# Fitting a minibinder to the ATP-cone domain of NrdR

How do you grip a surface where arginines and lysines sit beside exposed valines? The charges call for acidic partners, while the valines call for nonpolar cover. That is the problem posed by our target, the ATP-cone domain of the transcriptional repressor NrdR from Acidiphilium cryptum.

The target: LVVVKADQRRVAFDRDKLARSIRTALRKRPVDDERIERIVNGIVRKLEASGEAEIPSSEIGELVMDTLKEVDAVAYVRFASVYRDFREAKD

Our 86-residue starting binder: MSKKTKKAIKKLLKKAKKRGKKDFDEALEDLADIVDVLIEAAGGDPSNYSPSEARLAMIIGEVFFEADPDELDEALKRMEKIVDNS

Computed backbone of the complex, before any changes:
């Protein structure tokens, strides 16, 4: 599985990088490590089930944000704040 | 950014610089603290980020998702310049 970044760079998907991003968003939240692992595994399974050889990083980010929104509102805001443009700049 | 926000961010950037790449996970924790400062400054809503705050958040996101300890010092220098110029 290859991740296509916004600048068109292609990088191999790295489960450990994804897991760290999610753990960082959930730091100091009442969500234990076992649940975090289930969240990460669930996201990985959805990515693998798509059957795509390449996936935009934006789609991975949207999936994580959709998941975190249901898990913990603070983690959602933390992840969203660094992952996607919340508003277009006035253009 | 307010003086209060700049001061909090500068303190956390100094902390992350002292850790360096050998304490990369701890440096990531300091950057995560900066994200909390930015969210608070935006009233709890990242859509309210100033241009400087949005740039800081973007650099932090790059560090989180690329996770390359060798890139940490450059990212910290970029963030320091943004804070100093904001």
């Amino acid at each position: 599985l290859v991740v296509v970044k916004a600048d068109q760079r292609r990088v191999a998907f790295d489960r450990d990088k994804l897991a760290r991003s999610i753990r960082t968003a959930l730091r100091k939240r009442p969500v234990d490590d076992e649940r975090i692992e289930r969240i990460v595994n669930g996201i990985v399974r959805k990515l693998e089930a798509s059957g795509e050889a390449e996936i935009p990083s934006s789609e991975i980010g949207e999936l994580v944000m959709d998941t975190l929104k249901e898990v913990d509102a603070v983690a959602y805001v933390r992840f969203a704040s660094v992952y996607r443009d919340f508003r277009e700049a006035k253009d | 950014m307010s003086k209060k926000t700049k001061k909090a961010i500068k303190k956390l950037l100094k902390k992350a610089k002292k850790r360096g790449k050998k304490d990369f996970d701890e440096a990531l924790e300091d950057l995560a603290d900066i994200v909390d400062v930015l969210i608070e400054a935006a009233g709890g809503d990242p859509s309210n980020y100033s241009p400087s705050e949005a740039r800081l958040a973007m650099i932090i996101g790059e560090v989180f998702f690329e996770a390359d300890p060798d890139e940490l010092d450059e990212a910290l220098k970029r963030m320091e310049k943004i804070v100093d110029n904001s």

Every structure and change in binding here comes from computation, not measurement. Each variant carries edits to the parent, meaning the best binder so far.

## 1. E29W + A67W

We begin with binder E29, in helix 2, salt-bridged to target R27, and loop residue A67, against target K17 and R20. Carrying both tryptophans, the binder is probably far weaker than the parent. No reliable pose emerges, so lost charge and excess bulk are only suspects.

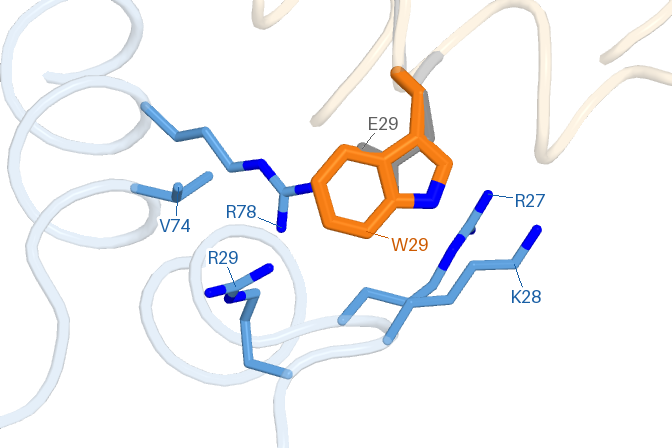
E29W, with the old binder overlaid on the new pose: old side chain gray, new orange, and target residues including R27 and R78 blue. Throughout, dashed lines are the polar contacts of just the one model drawn; the text follows the consensus of the predictions, so the two can differ.

## 2. D36Q + S47E

Binder D36, in helix 2, pairs with target R27 and R78; loop residue S47 has no steady partner. The prediction for this pair: binding is sharply down. The pose is uncertain, but glutamine cannot form salt bridges, which may contribute.

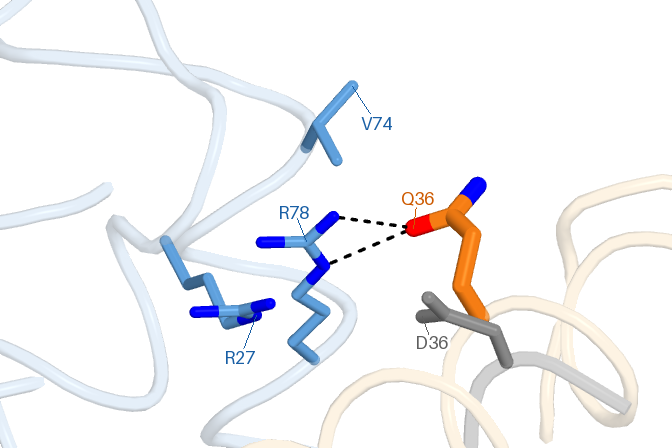
D36Q near target R27, V74 and R78.

## 3. V35L + P46V + A57I + F65T

Binder V35 covers target V82, P46 meets target V77 and S81, A57 grazes target S81 and V82, and F65 lies against target S21, F79 and Y83. Of parent and variant, the better predicted binder is the parent, by far. With four edits and no trustworthy pose, we cannot assign blame.

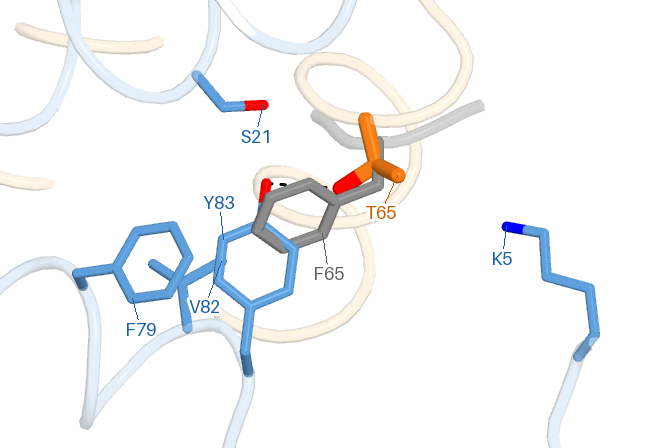
F65T near target S21, F79 and Y83.

## 4. F65Y

This edit adds a hydroxyl to the helix 3 ring facing target S21, F79 and Y83. Here we have a binder expected to underperform the parent. Perhaps the hydroxyl fits poorly at the ring's tip, though the placement is too doubtful to tell.

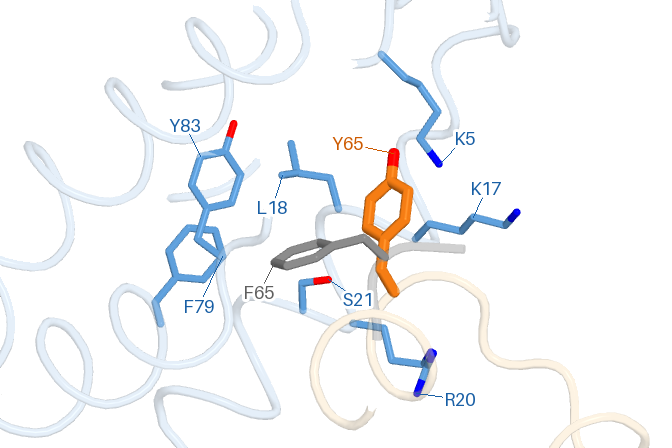
F65Y among target K17, S21, F79 and Y83.

## 5. L28N + D36W + I39M + G61M

In helix 2, binder L28 touches target R20, D36 bridges target R27 and R78, and I39 rests on target V77, R78 and S81. In helix 3, G61 brushes target V82. As for this variant, it is predicted to bind far more loosely. There is no dependable pose, though removing the acid at 36 again accompanies a large loss.

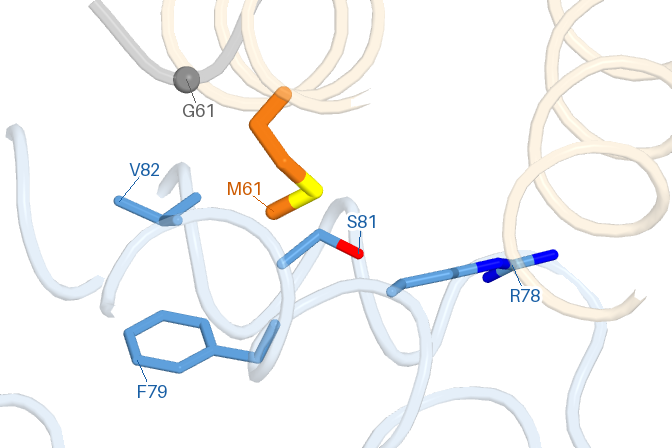
G61M near target F79, S81 and V82.

## 6. L28V + F65P

Binder L28 leans on target R20, and F65 on target S21, F79 and Y83. Built from the parent, this variant is computed to be much the weaker binder. Its contacts are unresolved; proline, lacking a backbone amide hydrogen, may disturb helix 3.

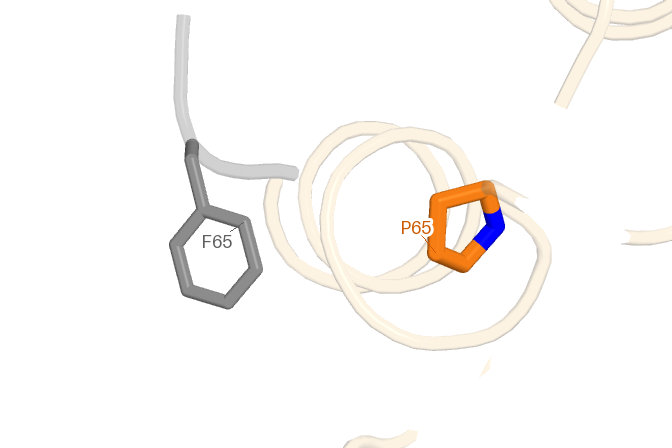
F65P, with the old binder overlaid on the new pose and no target residue near enough to draw.

## 7. E29D + G44D + S47M + Y49L

Binder E29 pairs with target R27. In the binder's loop, G44 skims target V77, S47 has no regular contact, and Y49 covers target S81. Carrying these edits, the binder is probably weaker than the parent. Without a credible pose, the cause stays open.

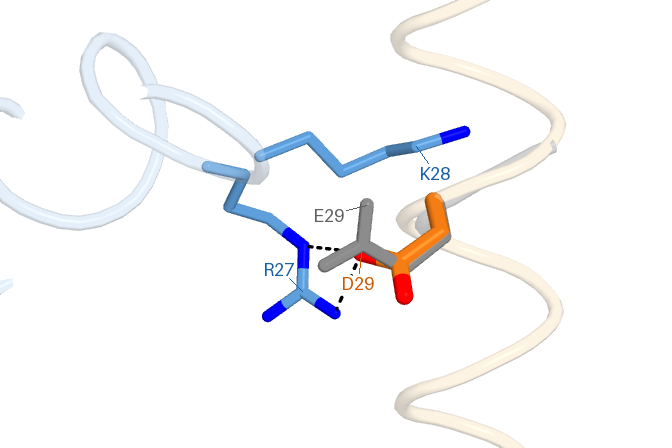
E29D near target R27 and K28, with the old binder overlaid on the new pose.

## 8. I39L

Binder I39, against target V77, R78 and S81, becomes its isomer. The computed call: binding is flat. Leucine keeps target V77 and R78 but drops S81. Binder D33 gains a salt bridge to target K28 and M58 reaches target D85, while A32 loses its backbone hydrogen bond to target R27. These shifts may cancel, and we keep the parent.

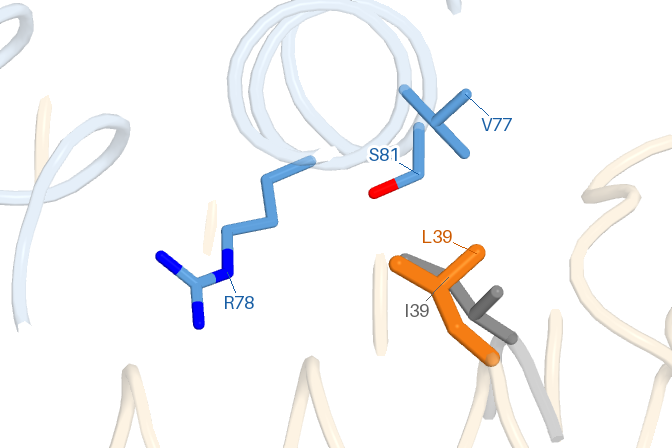
I39L beside target V77, R78 and S81.

## 9. D25W + A32L + P46M + E66W

Binder D25 grazes target R20, A32 contacts target R27, and P46 meets target V77 and S81. Binder E66 salt-bridges target K5 and R9, with a backbone hydrogen bond to K17. Between the two designs, the prediction prefers the parent. The variant has no convincing pose; crowding and lost charge pairing are both plausible.

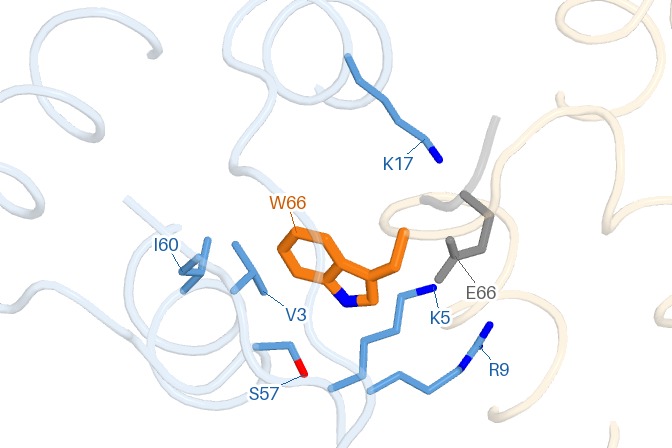
E66W near target K5, R9 and K17.

## 10. M58S + F64Q

In helix 3, binder M58 has no stable partner, while F64 sits on target T24. This binder is predicted to outperform the parent, and it becomes our new parent. S58 just reaches target R84, and Q64 lightly touches target R20, T24 and V82. Polar side chains may suit these partly polar surroundings, but such faint contacts explain little, and neither edit is isolated.

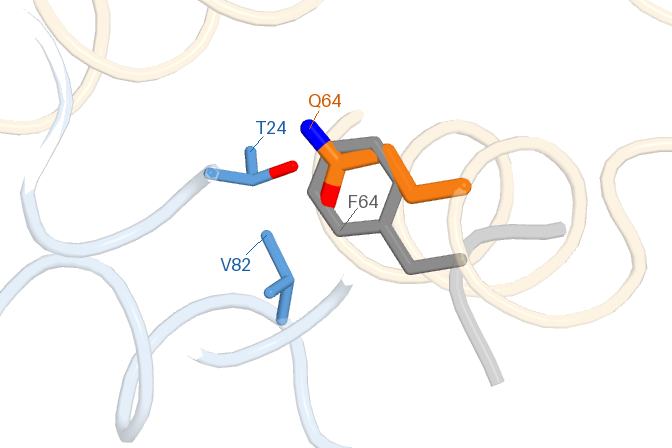
F64Q near target T24 and V82.

## 11. A54V

Binder A54, also in helix 3, makes no lasting target contact. With valine there, predicted binding is much like the parent's. The pose shifts: V54 brushes target R84 and E88, P46 gains a backbone hydrogen bond to target R84, and Q64 settles on target T24. Extra contacts need not mean better binding, and the parent stays.

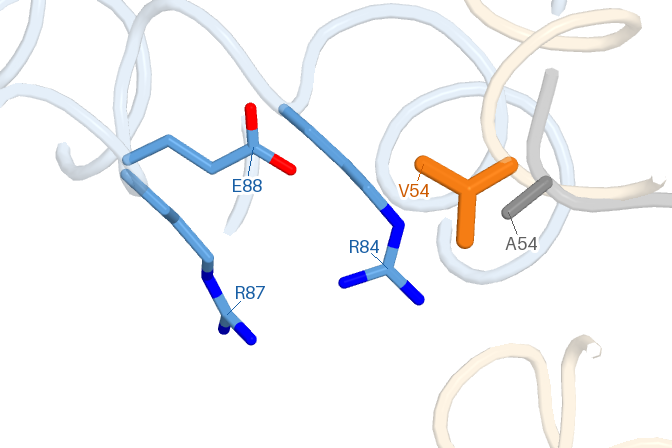
A54V near target R84, R87 and E88.

## 12. D33A + P46W + G61W + A67Y

Binder D33 pairs with target R27 and K28, P46 meets target V77 and S81, G61 skims target V82, and A67 touches target R20. Set against its parent, this variant is modelled as far weaker. Yet W46 spreads over target Y76, V77, A80 and S81, W61 covers target V82, Y83 and F86, and Y67 keeps target R20. A33 loses the salt bridges, which may outweigh the added packing.

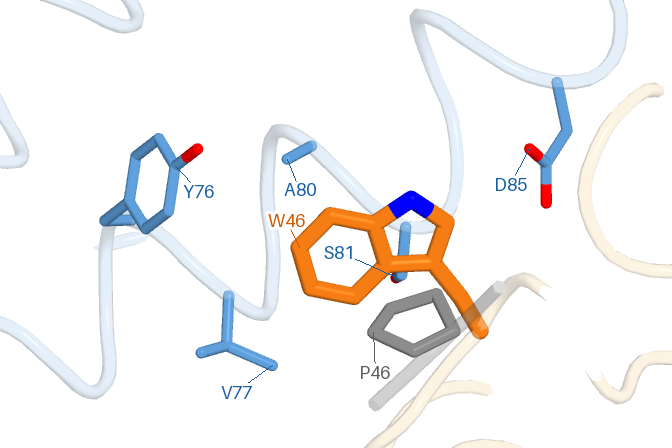
P46W beside target Y76, V77, A80 and S81.

## 13. G44Y

Binder G44, in the loop, only grazes target V77. Carrying tyrosine, the binder is probably slightly stronger, and it takes over as parent. Y44 also only grazes that valine, so the contacts leave the gain unexplained.

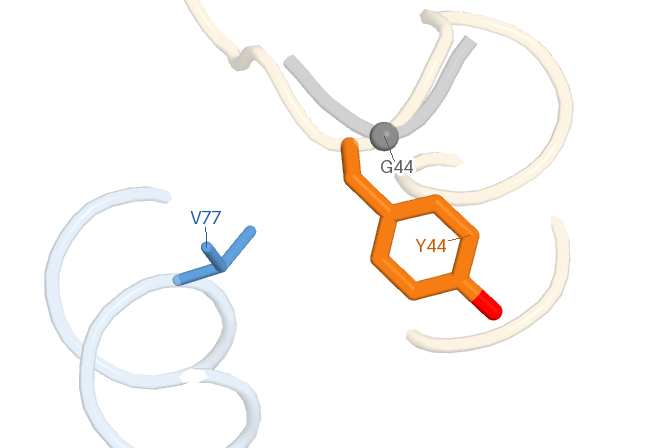
G44Y near target V77.

## 14. Y49F

Binder Y49 now both rests on target S81 and hydrogen-bonds to it. The forecast for removing its hydroxyl: binding is about level, so the parent stands. F49 keeps the packing without the hydrogen bond. Among other shifts, binder E62 gains a salt bridge to target K5 as E66 loses its bridge to target K17. The hydroxyl appears dispensable.

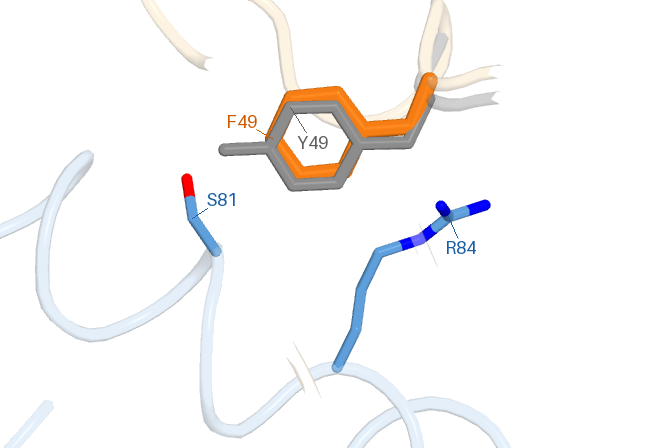
Y49F near target S81 and R84.

## 15. I39W + Q64L

In this parent, I39 sits on target V77, and Q64 brushes target R20, T24 and V82. Of the two designs, the parent is predicted to bind far better. The variant cannot be placed reliably; tryptophan may be too large where leucine is tolerated.

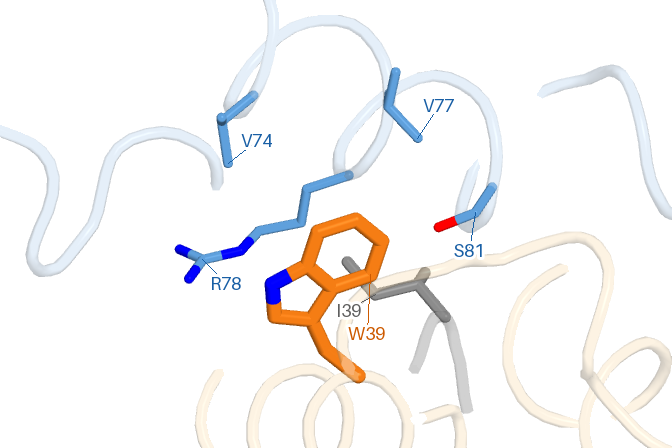
I39W near target V77, R78 and S81.

## 16. S58K + F65W

Binder S58 skims target D85, and F65 now lies against target K17. This binder is expected to match the parent, which we keep. K58 still only skims target D85, while W65 contacts target K17, L18, S21 and Y83 and makes a backbone hydrogen bond to R20. Broader packing here seems to buy little, at least alongside S58K.

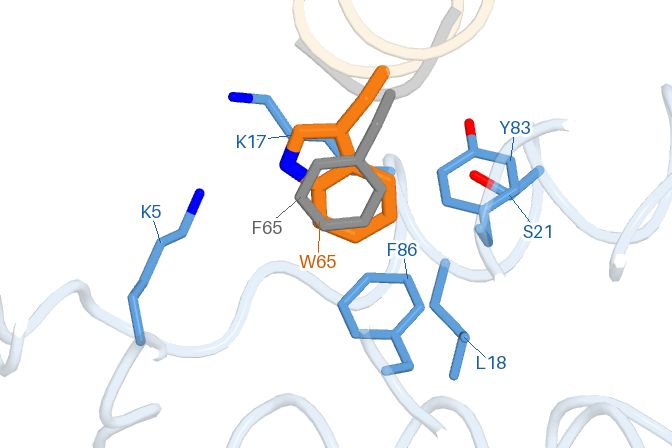
F65W among target K17, L18, S21 and Y83.

## 17. I39W + Q64I

We return to binder I39, on target V77, and Q64, close to target R20, T24 and V82. As for this pairing, predicted binding is far looser, with no clear pose. Both I39W variants also make position 64 nonpolar, so we cannot separate the two effects.

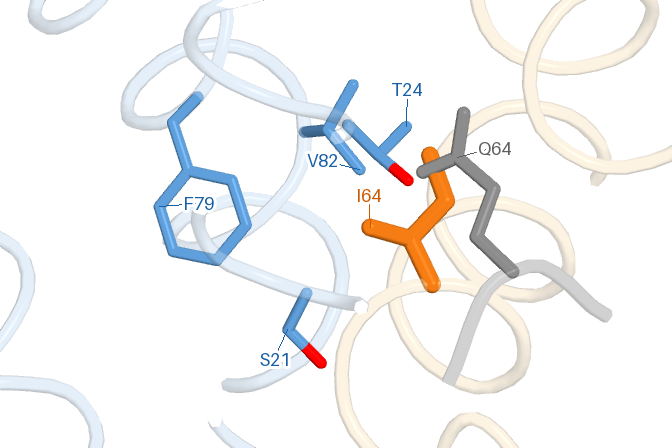
Q64I near target S21, T24, F79 and V82.

## 18. E29D + Y49F + V63A + F65N

Binder E29 pairs with target R27, Y49 hydrogen-bonds to target S81, V63 has no steady contact, and F65 touches target K17. Built from the parent, this variant is computed to be slightly stronger, and we carry it forward. D29 keeps the salt bridge, F49 rests on target S81, and A63 stays uninvolved. N65 makes a backbone hydrogen bond to target R20, while binder A32 loses its own to target R27. Y49F alone is about neutral, so the gain presumably involves the other edits.

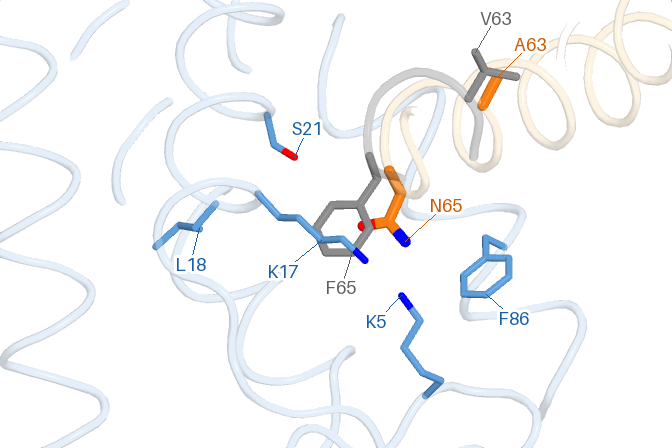
F65N + V63A, with target K17, L18 and S21.

## What this target wants

The best design overall carries E29D + G44Y + Y49F + M58S + V63A + F64Q + F65N. It is predicted to bind far better than the start, with moderate confidence in its interface.

Its sequence: MSKKTKKAIKKLLKKAKKRGKKDFDEALDDLADIVDVLIEAAGYDPSNFSPSEARLASIIGEAQNEADPDELDEALKRMEKIVDNS

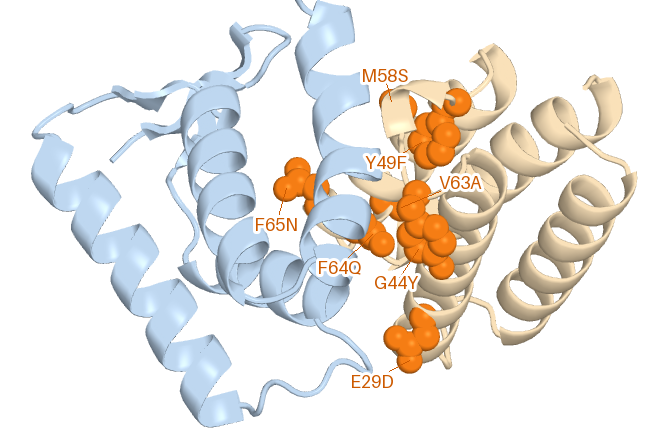
The final complex, with the target pale blue, the binder pale orange and side chains changed from the start as orange spheres.

The predictions favor an acidic face on binder helix 2: positions 29, 33 and 36 pair with target R27, and 36 also with target R78. Either acid serves at 29. Every variant removing one of these charges fares far worse, though always alongside other edits.

Beside those acids, they favor moderately sized nonpolar side chains: binder V35 on target V82, and isoleucine or leucine at 39 on target V77 and R78. In the loop, P46 and an aromatic ring at 49 cover target S81, and tyrosine at 44 helps slightly. Helix 3 accommodates polar residues at 58, 64 and 65, with binder N65 and the nearby A67 meeting target R20.

The predictions discourage trading salt bridges for bulk, combining tryptophan at 39 with a nonpolar 64, and, in the starting design, tyrosine at 65. They favor keeping the charges paired and the neighboring packing compact.